The target is an HPr domain-containing protein from Bacillaceae.

Target sequence: MKEIMSANVIILNKFNMKKMLEIYQTAKQFKGSTYLYCRHRAVDAENLPKLVSFLLTLESGSMVKIIAEGEDVSKHLDGIQSICTSDISLMQKSKKHFLNTSETFQI

Starting minibinder sequence: SEDDRAAEALRRLQNGSPEMQRLLERYRRGELTMTQLIAEALRVFRRQTKDPEERRLAAEALRVLEAAQQ

Predicted starting complex, target first:
């Protein structure tokens, strides 16, 4: 069963290179998709150069929406939060939604 | 531009590195793409870090970027 969940965070501090790469590796290993949105910009977290560019340009106070779709989405978002603990506000997670193979469910 | 802001942020992240300053200048002259600049920054990061995990992360990222450039 595919799950979908979003989360909102406020950026508090700039990310260092290690944290940007850890976010990438977490998204790459996740069984699903991870997208980040800020204002009118979006990035697939598995697109390394675009992810790094996106994260580098985040300003303090920016709201980022993270959308995860796949297996164990709440655990996945918790993993991202743990990487960024000092750099983001407490993650405000949505309700989890379930998708089945016969439906198109949009976020 | 957003790429220009990202390039400057990347230079600042590697604070005090003359190599990164020269790479930024090449990027601004159009001699490097943003992807190439990020790859070069990762090479600098990998070379300078004493943390084995950081070295591993950078090496994996570089493999991805180098494969995509072929």

All structures and outcomes here come from computation, not experiment.

Is the binder's I38A variant stronger than the starting design, our first reference?

Prediction: No, far weaker. Binder Ile38, in helix 3, rests against target Pro49 and Val52, and with alanine no reliable complex emerges. This hydrophobic patch probably needs more than a methyl group to cover it.

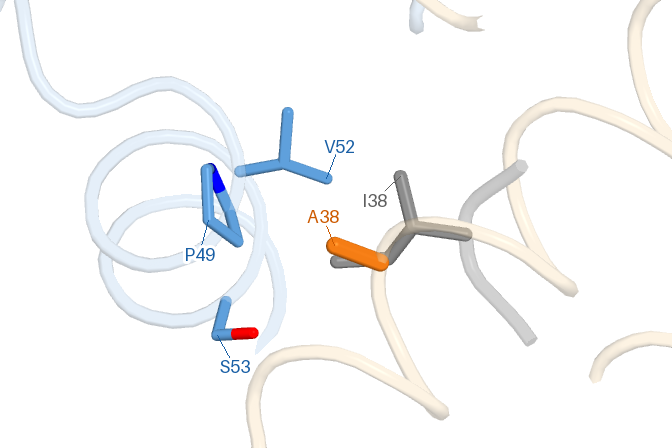
I38A beside target Pro49, Val52 and Ser53, with the old side chain gray, the new one orange and target residues blue. Only one of the repeated predictions is pictured each time, with dashes for its possible hydrogen bonds; some don't hold up in repeat predictions, and the text doesn't count them.

Is F45K an improvement or a regression in binding?

Prediction: A large regression. Binder Phe45 lies against target Met17, whereas the lysine variant cannot be placed with confidence. A charge likely suits that nonpolar neighbor poorly.

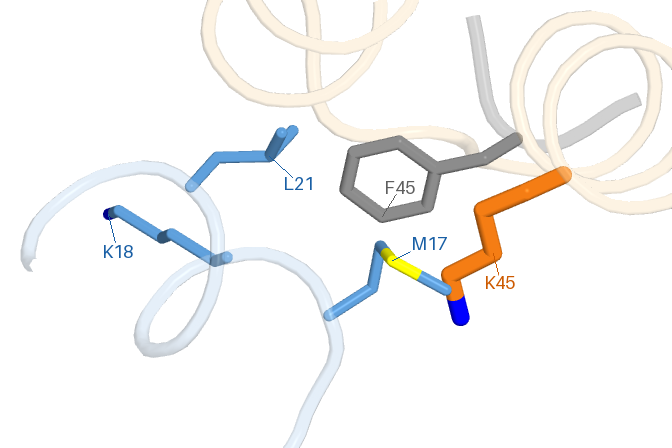
F45K near target Met17, Lys18 and Leu21.

Do L13M, L57Y and L65N compromise recognition of the target?

Prediction: Yes, severely. The three leucines meet target Met17, Leu21/Gln25 and Leu48/Pro49, respectively, and without them the binding mode is uncertain. Polar asparagine facing a hydrophobic patch is one suspect among the three.

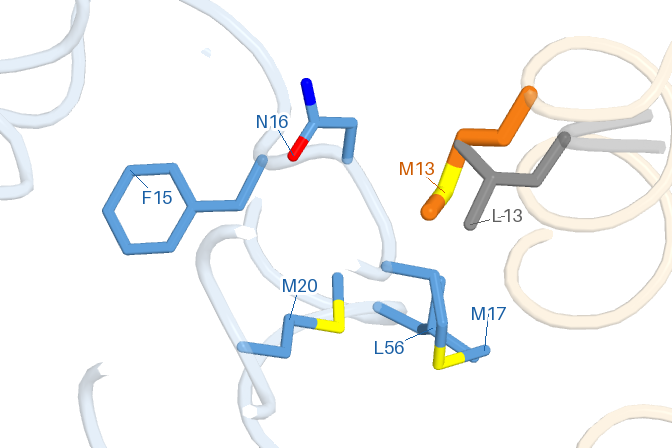
L13M near target Asn16, Met17 and Leu56.

Which direction does binding move with A9F, T35F and V64Y?

Prediction: Sharply downward. Binder Ala9 touches target Leu56, Thr35 meets target Pro49, and Val64 grazes target Tyr24, Lys28 and Leu48. The variant finds no convincing fit, perhaps because the rings crowd the interface.

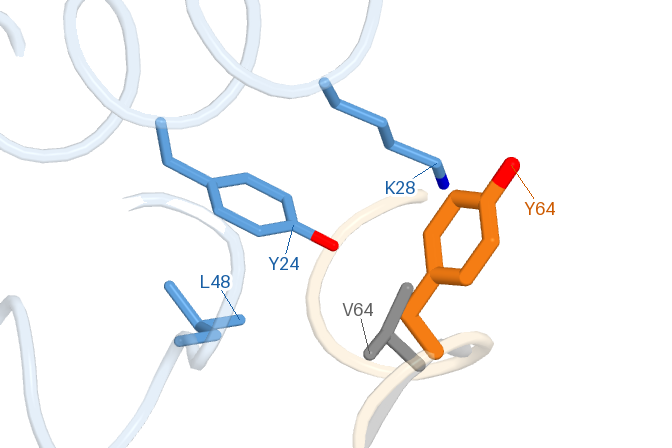
V64Y, overlaid on the reference pose, near target Tyr24, Lys28 and Leu48.

Do I38V, L57A and L65M make a better or a worse binder?

Prediction: A much worse binder. No dependable pose remains. Two changes shorten side chains that cover target Pro49/Val52 and Leu21/Gln25, and the third puts flexible methionine where leucine meets target Leu48/Pro49, so looser packing is plausible.

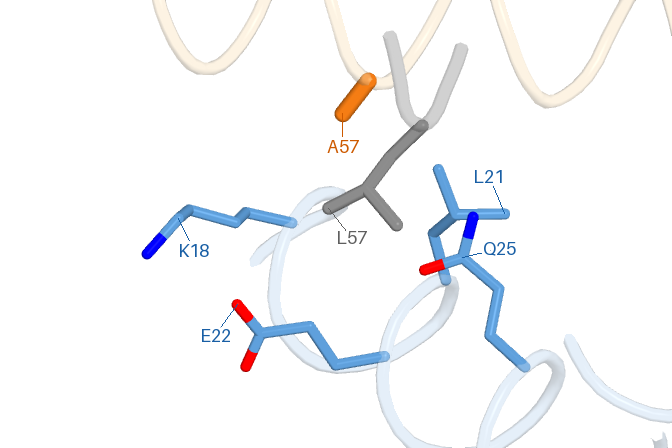
L57A near target Leu21, Glu22 and Gln25.

How do A6V, A9M and L13T change binding?

Prediction: They erode it badly. The original helix 1 residues contact target Ser53, Leu56 and Met17, respectively, while the variant's placement is unresolved. Enlarging both alanines may push the helix away, though threonine could also contribute.

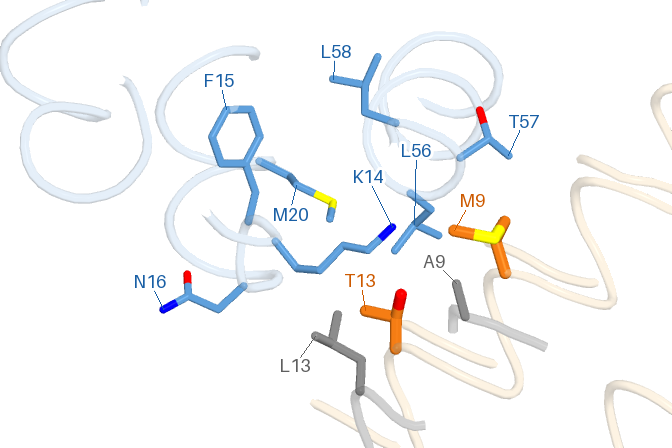
L13T and A9M near target Phe15, Asn16, Leu56 and Thr57.

Is the E54M variant a stronger binder than the reference?

Prediction: Yes, stronger. In helix 4, binder Glu54 touches target Lys18, and methionine reaches target Glu22 as well. Binder Phe45 adds contacts with target Lys18 and Leu21, although binder Asp51 loses its salt bridge to that lysine. Broader packing and less negative charge near target Glu22 may explain the gain. This variant becomes the reference.

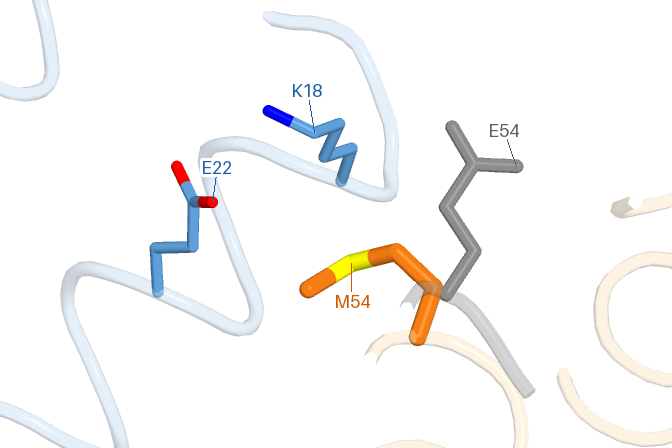
E54M beside target Lys18 and Glu22.

Are L13Q, M34L and Q69M together an improvement or a regression?

Prediction: An improvement. Binder Leu13 lies against target Asn16 and Met17. Glutamine keeps the former contact and hydrogen-bonds to the backbone of target Phe15, which leucine's side chain cannot do. Binder Leu34 newly brushes target Ser53, while position 69 still has no lasting contact. Some packing on target Arg41 and Pro49 is lost. No change can be credited alone, and all three carry forward.

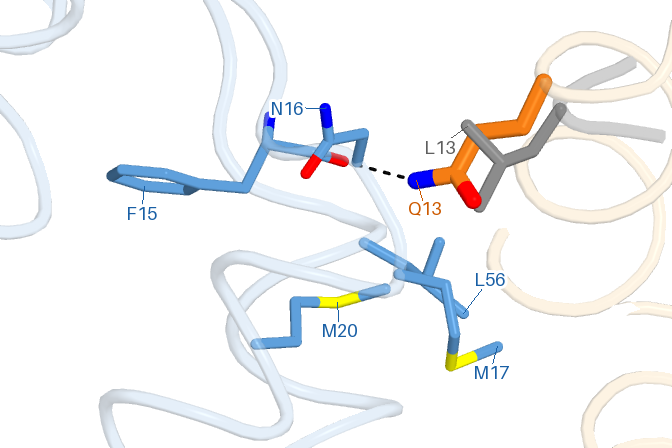
L13Q near target Phe15, Asn16 and Met17.

Do L34F, A41P and L57P compromise recognition?

Prediction: Yes, recognition suffers. Binder Phe34 gains packing against target Val52 and Ser53, and positions 41 and 57 keep their contacts, but binder Leu10 leaves target Leu56. The contacts give no clear explanation. Prolines may destabilize helices 3 and 4 by interrupting backbone hydrogen bonds.

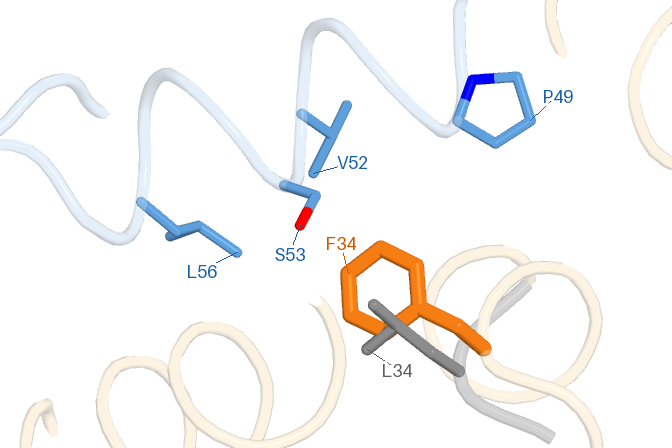
L34F near target Pro49, Val52, Ser53 and Leu56.

Which way does binding move with L42F, E60R and V64I?

Prediction: Steeply downward. Binder Phe42 adds target Val52 to leucine's partners, Met17 and Leu21, and binder Ile64 sits more firmly on target Tyr24. Arg60 trades glutamate's salt bridge with target Lys28 for a hydrogen bond to target Gln25. The charge reversal or the ring's bulk may outweigh the added contacts.

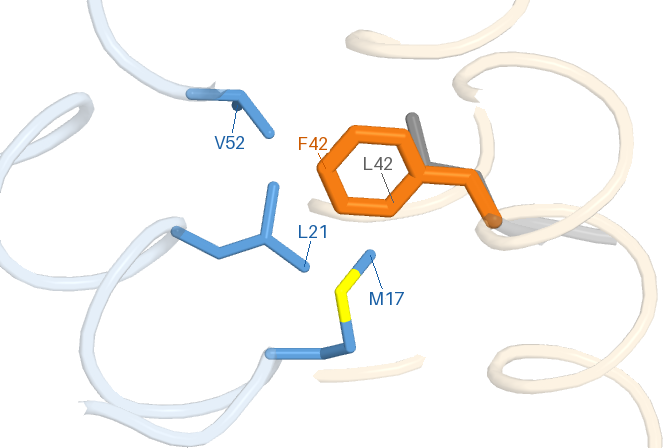
L42F beside target Met17, Leu21 and Val52.

Would you expect a better or a worse binder from Q13G, I38V and M54E?

Prediction: A far worse binder. No trustworthy complex forms. Glycine removes the side chain bonded to target Phe15, valine offers less to target Val52, and glutamate replaces the methionine spanning target Lys18, Leu21 and Glu22. Their effects cannot be separated.

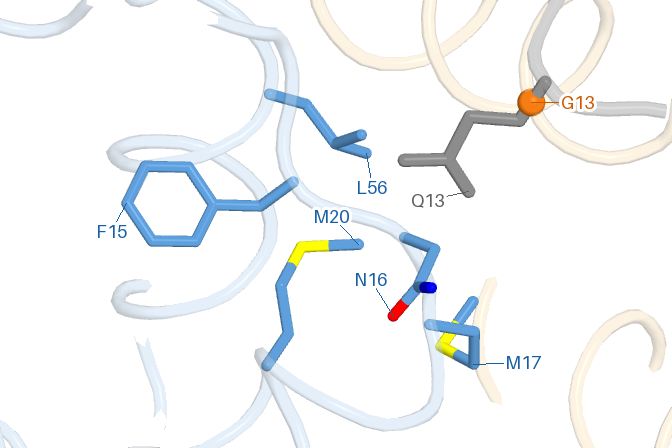
Q13G near target Phe15, Asn16 and Met17.

What do E2Y, N15E and M54E do to binding?

Prediction: They boost it. Binder Glu2 only skims target Arg41 and Thr57. Tyrosine packs against both and target Ser53, and hydrogen-bonds to the target backbone at Ser53 and Phe54. Binder loop position 15 makes no steady contact either way, and Glu54 retains only target Lys18. Binder Gln13 gains a bond to the backbone of target Met17, and Thr35 and Ile38 regain target Pro49. These gains plausibly offset giving up methionine. The variant becomes the reference.

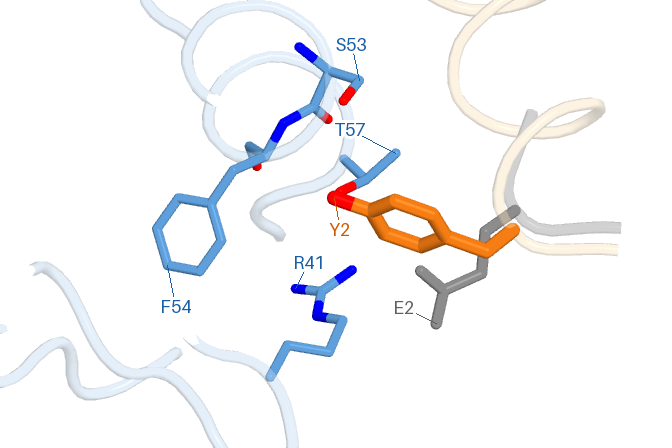
E2Y near target Arg41, Ser53, Phe54 and Thr57.

Does the L10E variant bind more strongly than the reference?

Prediction: No, much more weakly. Binder Leu10 nestles against target Leu56, and with glutamate the pose becomes uncertain. Burying a carboxylate against leucine is probably costly.

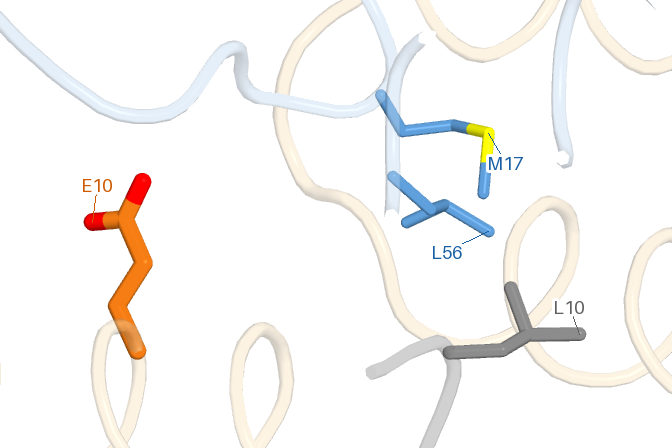
L10E, overlaid on the reference pose, near target Met17 and Leu56.

Is combining Y2F, R5E and Q13R an improvement or a regression?

Prediction: A major regression. Binder Phe2 keeps tyrosine's packing but loses its hydrogen bonds. Arg13 keeps the bond to target Phe15 and reaches target Lys14, but drops the bond to target Met17. Glu5 replaces a like-charge pairing with a salt bridge to target Arg41, yet leaves target Thr57. The lost backbone bonds may matter more than the new bridge.

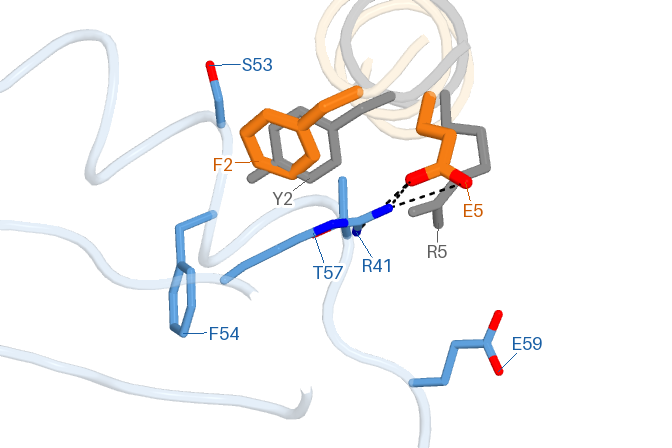
Y2F and R5E near target Arg41, Ser53, Phe54 and Thr57.

Do L42F, F45L and L65F compromise recognition?

Prediction: Yes, it weakens. Binder Phe42 again reaches target Val52, Leu45 retains only a faint contact with target Met17, and Phe65 keeps target Leu48 and Pro49. Binder Gln13 loses its bond to target Met17, suggesting a disturbed fit there.

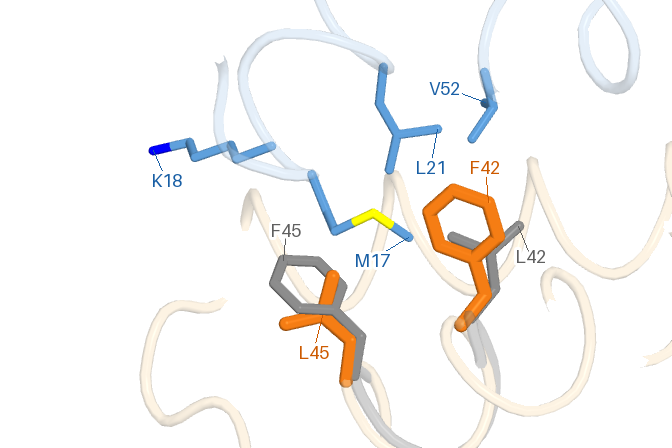
L42F and F45L near target Met17, Leu21 and Val52.

Which direction does binding move with Y2E, Q13L and F45L?

Prediction: Nowhere; it stays about flat. Binder positions 2 and 13 lose their bonds to the target backbone, but Glu2 forms a salt bridge with target Arg41, Leu13 holds target Leu56, and Leu45 covers target Met17. These contacts may compensate. The reference is kept.

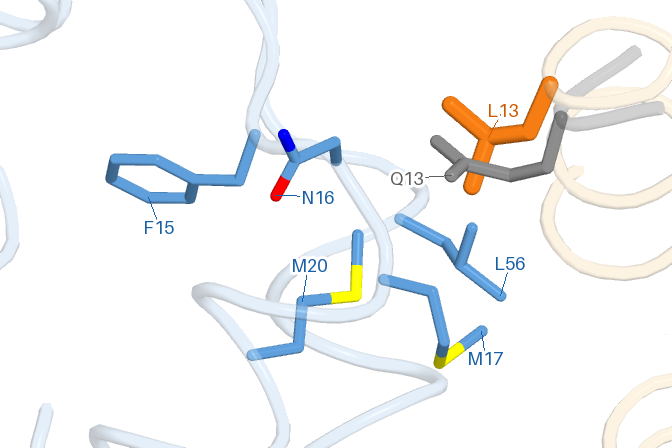
Q13L near target Phe15, Met17 and Leu56.

Do L42F, F45Y and E60M yield a better or a worse binder?

Prediction: A worse binder. Binder Phe42 adds target Val52, Tyr45 stays on target Met17, and position 60 shifts from grazing target Gln25 to packing against target Tyr24. However, binder Gln13 loses its bond to target Met17, and binder Asp51 its bridge to target Lys18. Every variant containing L42F fares worse, which suggests crowding, though that change is never tested alone.

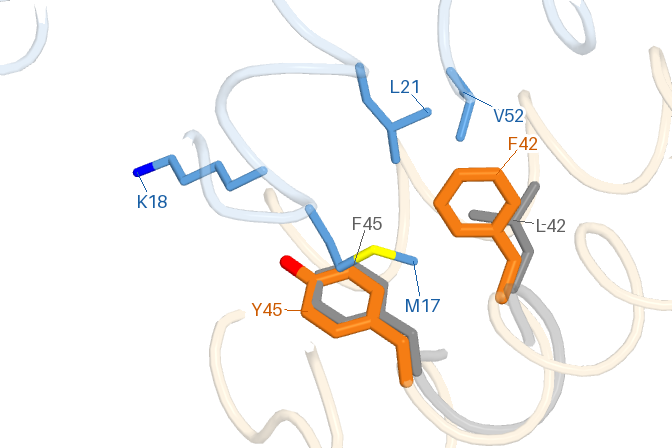
L42F and F45Y near target Met17, Lys18, Leu21 and Val52.

The best design overall carries E2Y, L13Q, N15E, M34L and Q69M, and is predicted to bind far better than the starting design.

Final sequence: SYDDRAAEALRRQQEGSPEMQRLLERYRRGELTLTQLIAEALRVFRRQTKDPEERRLAAEALRVLEAAMQ

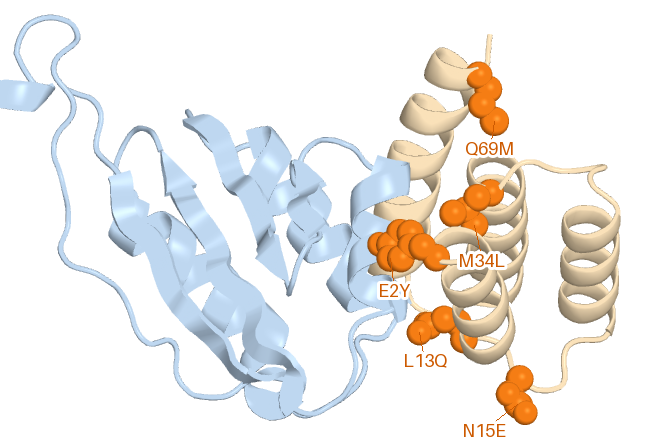
The final complex, with the target pale blue, the binder pale orange and side chains that differ from the start as orange spheres.

For this target, the predictions favor a closely fitted hydrophobic center: binder Leu10 on target Leu56, Ile38 on target Pro49 and Val52, and Phe45 on target Met17. Single changes support each, although leucine at 45 is tolerated in one combination. Less directly, they favor small residues at binder positions 6 and 9, and leucines at 42, 57 and 65 facing target Met17, Leu21 and Leu48.

Around that center, the predictions favor side chains with a polar partner. Binder Tyr2 and Gln13 bond to the target backbone, though a variant with glutamate and leucine there performs comparably. Methionine helps at binder position 54 on its own, but the best design manages without it.

The predictions argue against charges at binder positions 10 and 45 and against shrinking Ile38. More tentatively, they discourage phenylalanine at 42, prolines within helices, and adding bulk merely to gain contacts.